# Mutational series of a minibinder against S-methyl-5'-thioadenosine phosphorylase

Target, S-methyl-5'-thioadenosine phosphorylase: MNAEVAIIGGTGVYDSDAFENVREVEVDTPFGKPSDRILIGEFEGRRVAFLPRHGRGHIYSPTHVPYRANIYALKELGVSRIISIAAVGSLKEEVKPLDIVIPDQIFDRTKHRRDTFFDDVVVHVGMAEPFCAELRDAAISVLKELGLSFHPRGTYVCIEGPQFSTKAESNVYRQLGFDIIGMTALPEAKLAREAEICYLTIATVTDYDVWKDEPVDVKTVLENAAKNEENVKKILRKLIPAIPEERECECRDALRFAITTSPDRITNEAREKLGIFLNKYL

Starting minibinder, 66 residues: RPTAPEFRELIRRALLAIRRSDGYDRLSHLLARALGGFSSSEVMAATRSDDGIEELADRAAARYAQ

The site combines a target helix bearing Val218, Leu222 and Ala225 with target loops bearing Arg53, His58, Phe164 and Asp207, and a strand that includes Ala87. The binder engages it mainly through helices 1 and 2 and their connecting loop. All structures and binding effects are a model's predictions, presumably reasonable but not measured. Every mutation is made in the binder, on the running best, which is initially the starting design.

## 1. Leu10Ile/Ile11Lys/Arg33Lys

In helix 1, Leu10 grazes the target helix and Ile11 rests on target Val218. In helix 2, Arg33 contacts target Val216 and hydrogen-bonds to the target Glu214 backbone. When these mutations are introduced, the predicted complex is much weaker.

The mutated positions keep their contacts, but binder Phe7 leaves target Val218 and binder Met44 leaves target His58. A charged Lys11 against nonpolar valine may be costly, although no mutation is isolated.

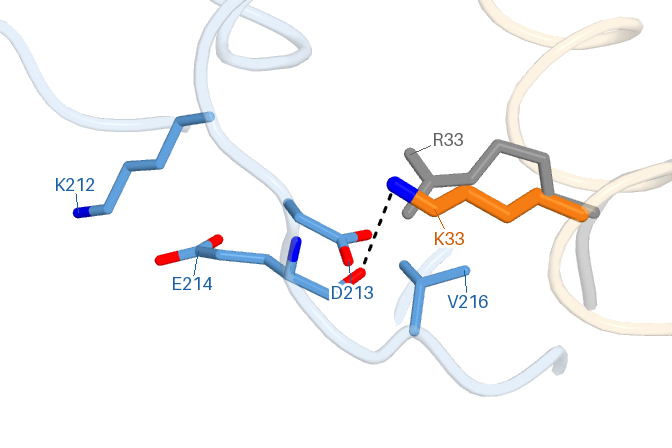
Arg33Lys, with the old side chain in gray, the new in orange, and target residues including Glu214 and Val216 in blue. In every panel, a dashed line is a polar contact in that particular model; the text follows the consensus of the predictions, so the two can differ.

## 2. Arg26Val

Arg26, in helix 2, lies against target Val88 and Phe164 and forms salt bridges with target Asp207 and Asp209. Predicted binding after Arg26Val is about the same, and the mutation is not retained.

Of these partners, valine keeps only Phe164. The salt bridges may barely repay the cost of removing their charges from water.

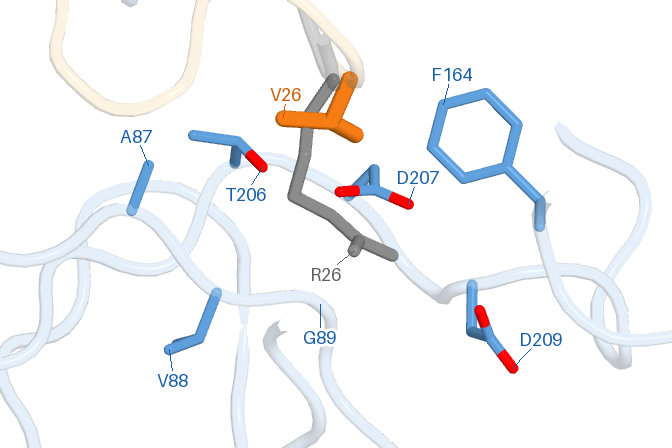
Arg26Val with target Val88, Phe164, Asp207 and Asp209.

## 3. Tyr24Ala

Tyr24, in helix 2, contacts target His54 and His58. Compared with the running best, the computed outcome for Tyr24Ala is essentially neutral, and tyrosine stays.

Alanine loses His54 but still meets His58, suggesting that the aromatic ring is dispensable.

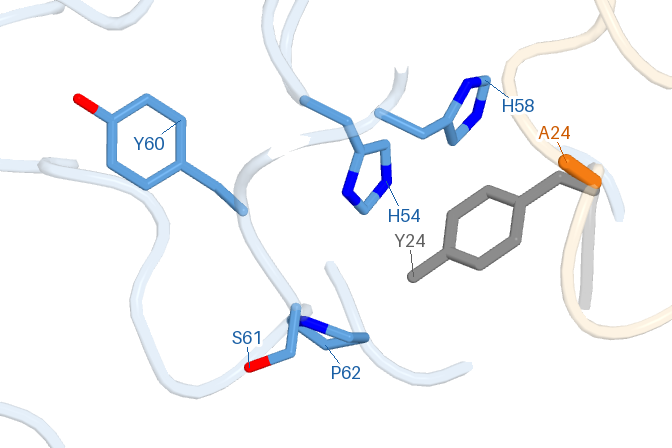
Tyr24Ala with target His54 and His58.

## 4. Arg19Asn

Arg19, late in helix 1, hydrogen-bonds through its backbone to target His58. The Arg19Asn candidate shows improved predicted binding and becomes the running best.

Asparagine keeps that bond, while binder Ile11 and Met44 lose their packing against the target. The contacts do not explain the gain.

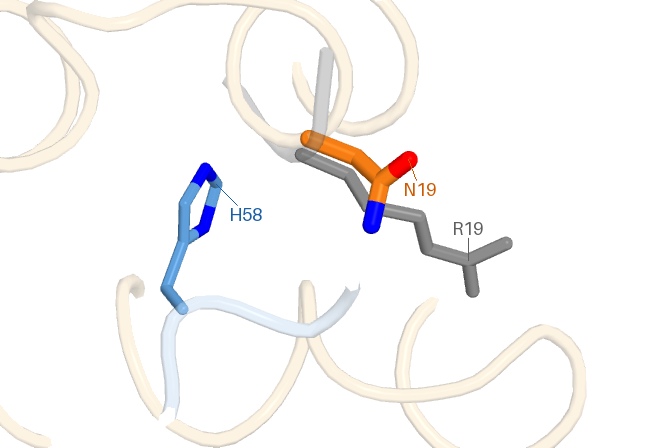
Arg19Asn with target His58.

## 5. Ala34Tyr

Ala34, in helix 2, sits against target Val216, Asp217 and Val218. With Ala34Tyr introduced, the modelled complex is much weaker.

Tyrosine meets the same residues, but binder Phe7 and Leu35 lose target Val218, and binder Arg33 loses target Val216. The ring probably props apart surfaces that fit closely around a methyl group.

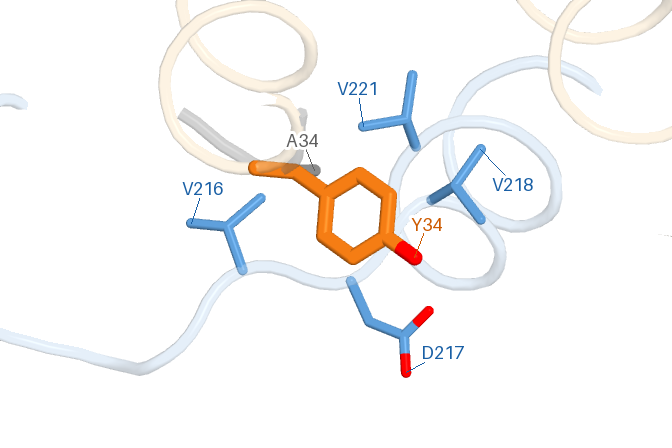
Ala34Tyr with target Val216, Asp217 and Val218.

## 6. Leu10Ser/Gly23Asp/Arg26Tyr

Leu10 contacts target Lys219, Gly23 in the connecting loop grazes target Ala87, and Arg26 pairs with target Asp207 and Asp209. Predicted binding after these mutations is greatly reduced.

Ser10 loses Lys219, and Asp23 presses against target Ala86 and Ala87, hydrogen-bonding to the latter's backbone. Tyr26 trades the salt bridges for a hydrogen bond to the target Ile181 backbone. Burying Asp23 may be costly, but this candidate alone cannot apportion the loss.

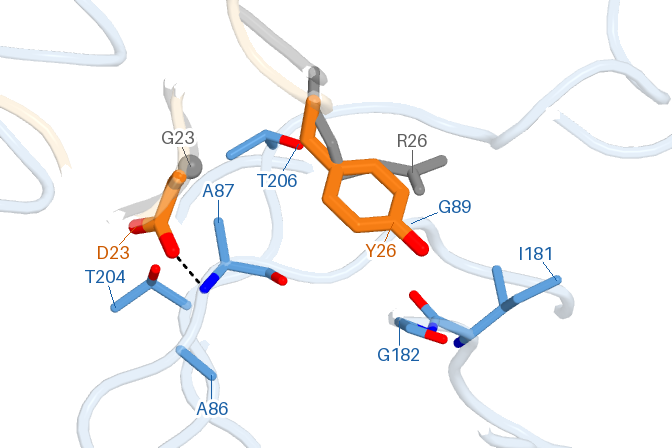
Arg26Tyr and Gly23Asp with target Ala86, Ala87, Gly89 and Ile181.

## 7. Gly23Asp

Gly23, lightly touching target Ala87, is now mutated alone. Relative to the running best, the predicted outcome is a large loss.

Aspartate lies against Ala87, and binder Asp25 loses target Phe164. There may be too little room or water for a carboxylate here, which could suffice to explain the preceding result.

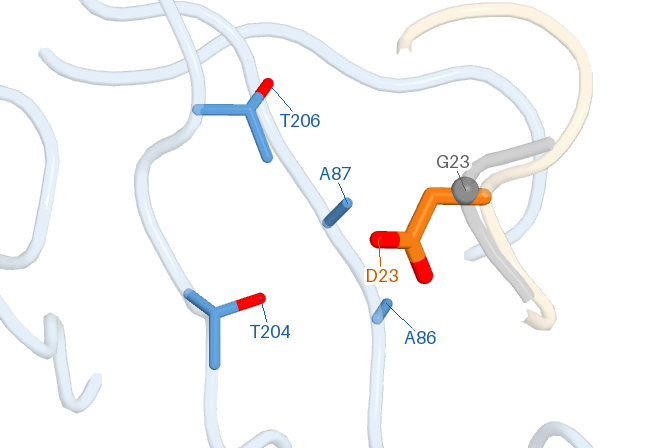
Gly23Asp with target Ala86, Ala87 and Thr206.

## 8. Ile18Lys

Ile18, in helix 1, makes marginal contact with target His58. The Ile18Lys candidate shows essentially unchanged predicted binding and is not carried forward.

Lysine is equally peripheral, so its charge can probably remain in water.

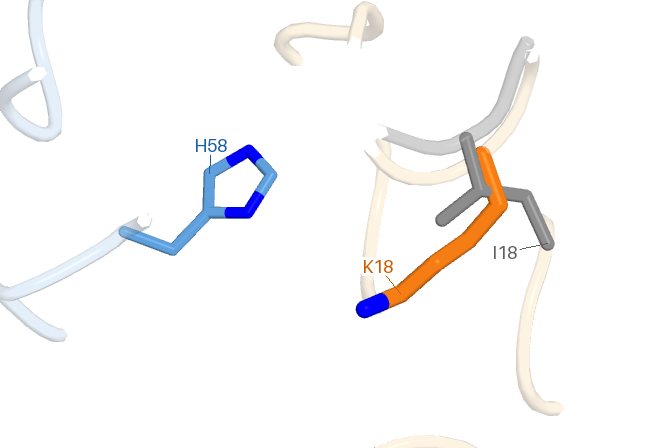
Ile18Lys with target His58.

## 9. Arg13Met

Arg13, in helix 1, leans on target Leu222. When Arg13Met is introduced, the modelled complex is about as tight, and arginine stays.

Methionine preserves the contact, which suggests that leucine needs only the aliphatic stretch that both side chains offer.

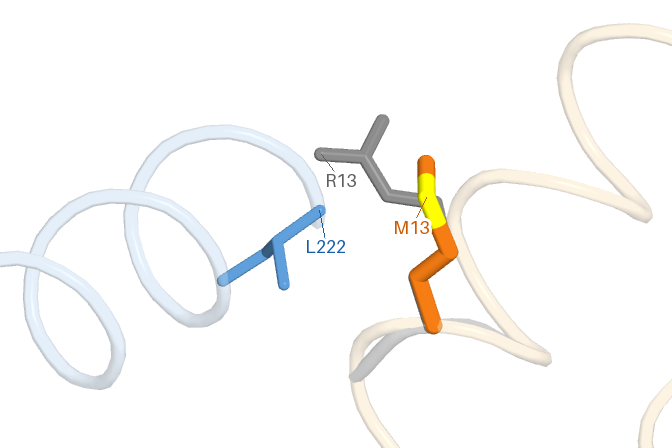
Arg13Met with target Leu222.

## 10. Tyr24Ser

Tyr24 rests against target His54 and His58. Computed binding after Tyr24Ser is reduced.

Serine loses His54 and hydrogen-bonds to His58, which gives up its bonds to the backbones of binder Asn19 and Ser21. Since alanine is tolerated, competition from the new hydroxyl is a likelier cause than removal of the ring.

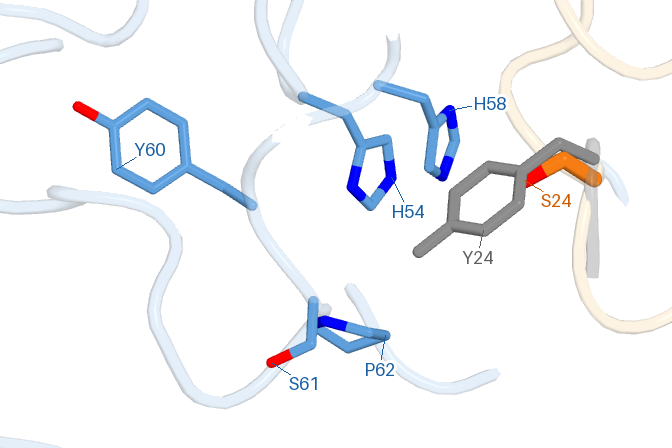
Tyr24Ser with target His54 and His58.

## 11. Ala17Ile

Ala17, in helix 1, scarcely reaches target Leu222 and Ala225. The predicted outcome for Ala17Ile is a gain, and it joins Arg19Asn in the running best.

Isoleucine fits against target Leu222, Ala225 and Ala226, probably filling hydrophobic space that alanine leaves empty. Binder Arg20 also packs against target Glu229 and no longer lies near the like charge of target Lys233, although that separation accompanies Ile18Lys without benefit.

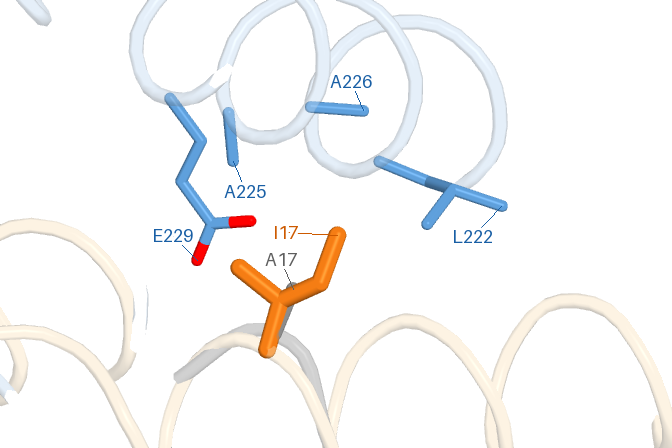
Ala17Ile with target Leu222, Ala225, Ala226 and Glu229.

## 12. Tyr24Asp

Tyr24 still contacts target His54 and His58 in the new running best. The Tyr24Asp candidate shows greatly reduced predicted binding.

Aspartate loses both histidines and only brushes target Ala87, while binder Asp25 loses target Phe164. Unlike alanine, it probably brings a poorly compensated charge into the interface.

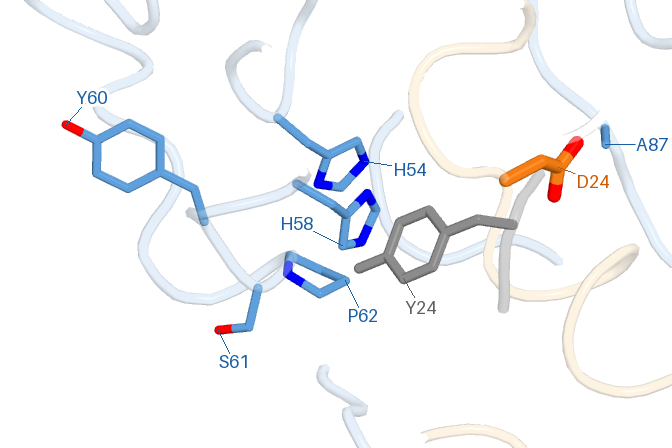
Tyr24Asp with target His54, His58 and Ala87.

## 13. Gly23Ile

Gly23 lies just within reach of target Ala87. When Gly23Ile is introduced, the predicted complex is far weaker.

Isoleucine abuts Ala87, and the contacts of binder Arg20 and Asp22 shift. Charged and nonpolar replacements both fare badly, so the loop probably depends on glycine's small size or backbone flexibility.

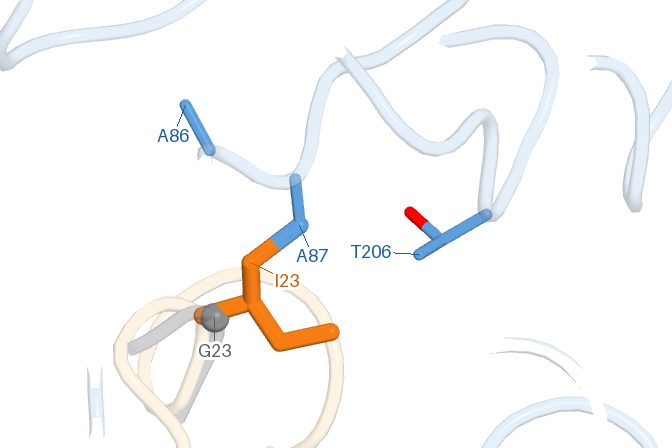
Gly23Ile with target Ala86, Ala87 and Thr206.

## 14. Phe7Tyr/Ile11Val/His29Met

In helix 1, Phe7 rests on target Val218, which Ile11 now only grazes. His29, in helix 2, contacts target Phe164. Predicted binding after these mutations is improved, and all three enter the running best.

Tyr7 and Val11 both pack against Val218, and Met29 reaches target Asp207 as well as Phe164. Better packing may outweigh the lost hydrogen bond between binder Arg33 and target Glu214, but no single mutation can be credited.

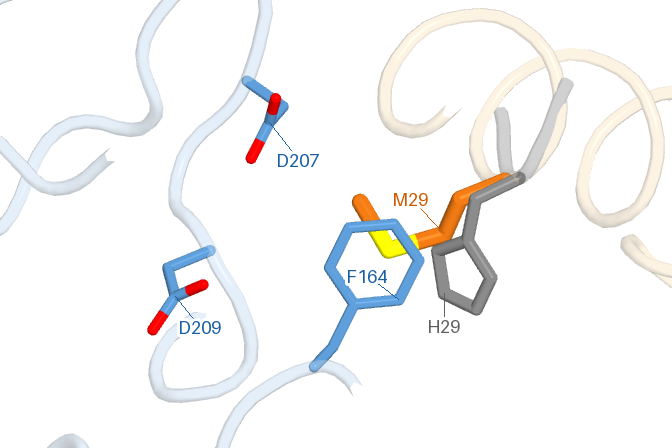
His29Met with target Phe164, Asp207 and Asp209.

## 15. Val11Phe

Val11 sits against target Val218. Set against the running best, the computed outcome for Val11Phe is a loss.

Phenylalanine keeps the same partner, so the contacts offer no explanation. Its ring may be too bulky for this position.

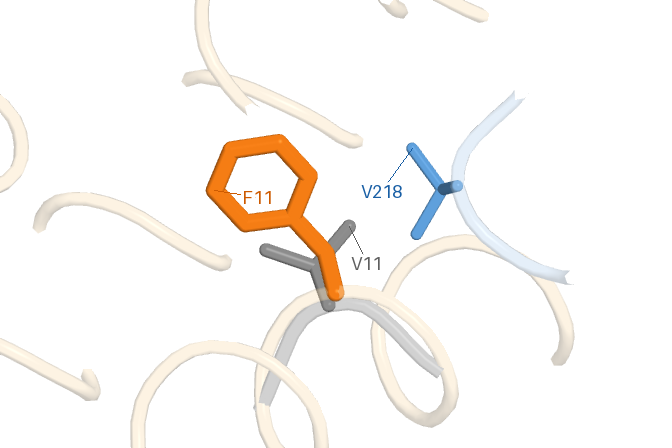
Val11Phe with target Val218.

## 16. Asp22Glu/Arg26Ala/Leu30Arg

Asp22, in the loop, touches target Gly9 and pairs with target Arg53. In helix 2, Arg26 bridges to target Asp207 and Asp209, and Leu30 contacts target Thr206, Asp207 and Val221. This candidate shows reduced predicted binding.

Glu22 keeps its salt bridge and adds a hydrogen bond to target His54, whereas Ala26 makes only glancing contacts. Arg30 bonds to the Thr206 backbone but loses Val221. Diminished packing may be responsible, though the individual effects are unresolved.

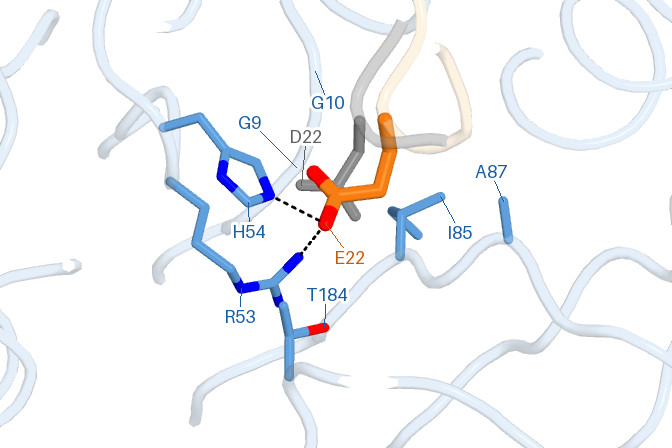
Asp22Glu with target Gly9, Arg53 and His54.

## 17. Asp25Glu

Asp25, in helix 2, lies against target Phe164. With Asp25Glu introduced, predicted affinity is little different, and aspartate stays.

Glutamate preserves both charge and contact, and its extra methylene apparently adds little.

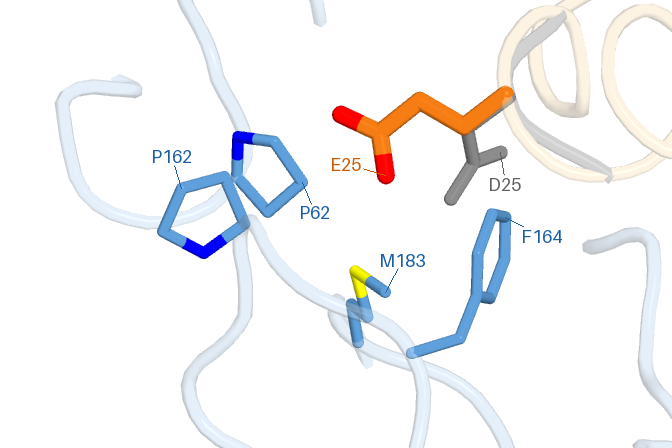
Asp25Glu with target Pro62, Phe164 and Met183.

## Overall best design

Candidate 14 is the overall best. It carries Phe7Tyr/Ile11Val/Ala17Ile/Arg19Asn/His29Met and is predicted to bind far better than the starting design, with a confidently modelled interface.

Final sequence: RPTAPEYRELVRRALLIINRSDGYDRLSMLLARALGGFSSSEVMAATRSDDGIEELADRAAARYAQ

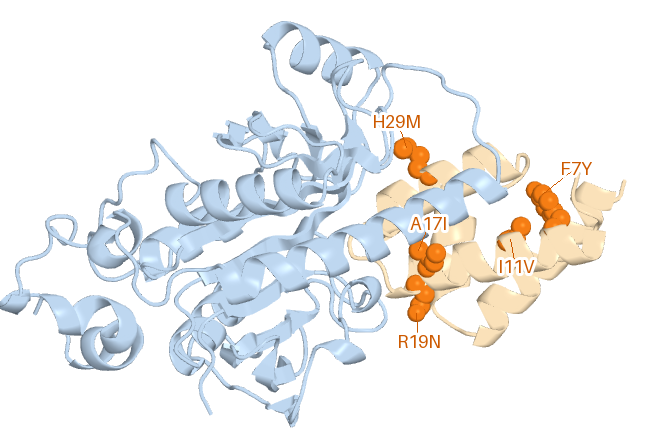
The final complex, with the target in pale blue, the binder in pale orange, and side chains that differ from the start as orange spheres.

## What the predictions favor

Along the target helix, the predictions favor hydrophobic side chains sized to the available space. Isoleucine suits binder position 17, facing target Leu222, Ala225 and Ala226. Around target Val218, where binder Tyr7 and Leu31 also pack, valine is preferred to phenylalanine at position 11, and alanine strongly to tyrosine at 34.

In the binder loop, the predictions favor glycine at 23 and strongly penalize aspartate or isoleucine. Nearby, binder Arg20 and Asp22 pair with target Glu229 and Arg53, respectively, although neither is varied alone. Target His58 bonds to the binder backbone at 19 and 21, and asparagine is preferred to arginine at 19. Position 24 accepts tyrosine or alanine, whereas serine and especially aspartate are disfavored.

Binder positions 25, 26, 29 and 30 cover the region of target Phe164 and Asp207. The best design places methionine at 29 and leucine at 30, while either acidic residue serves at 25 and valine can replace arginine at 26. Overall, the predictions favor close packing that preserves neighboring contacts, and disfavor added bulk or hydrogen bonds that displace them.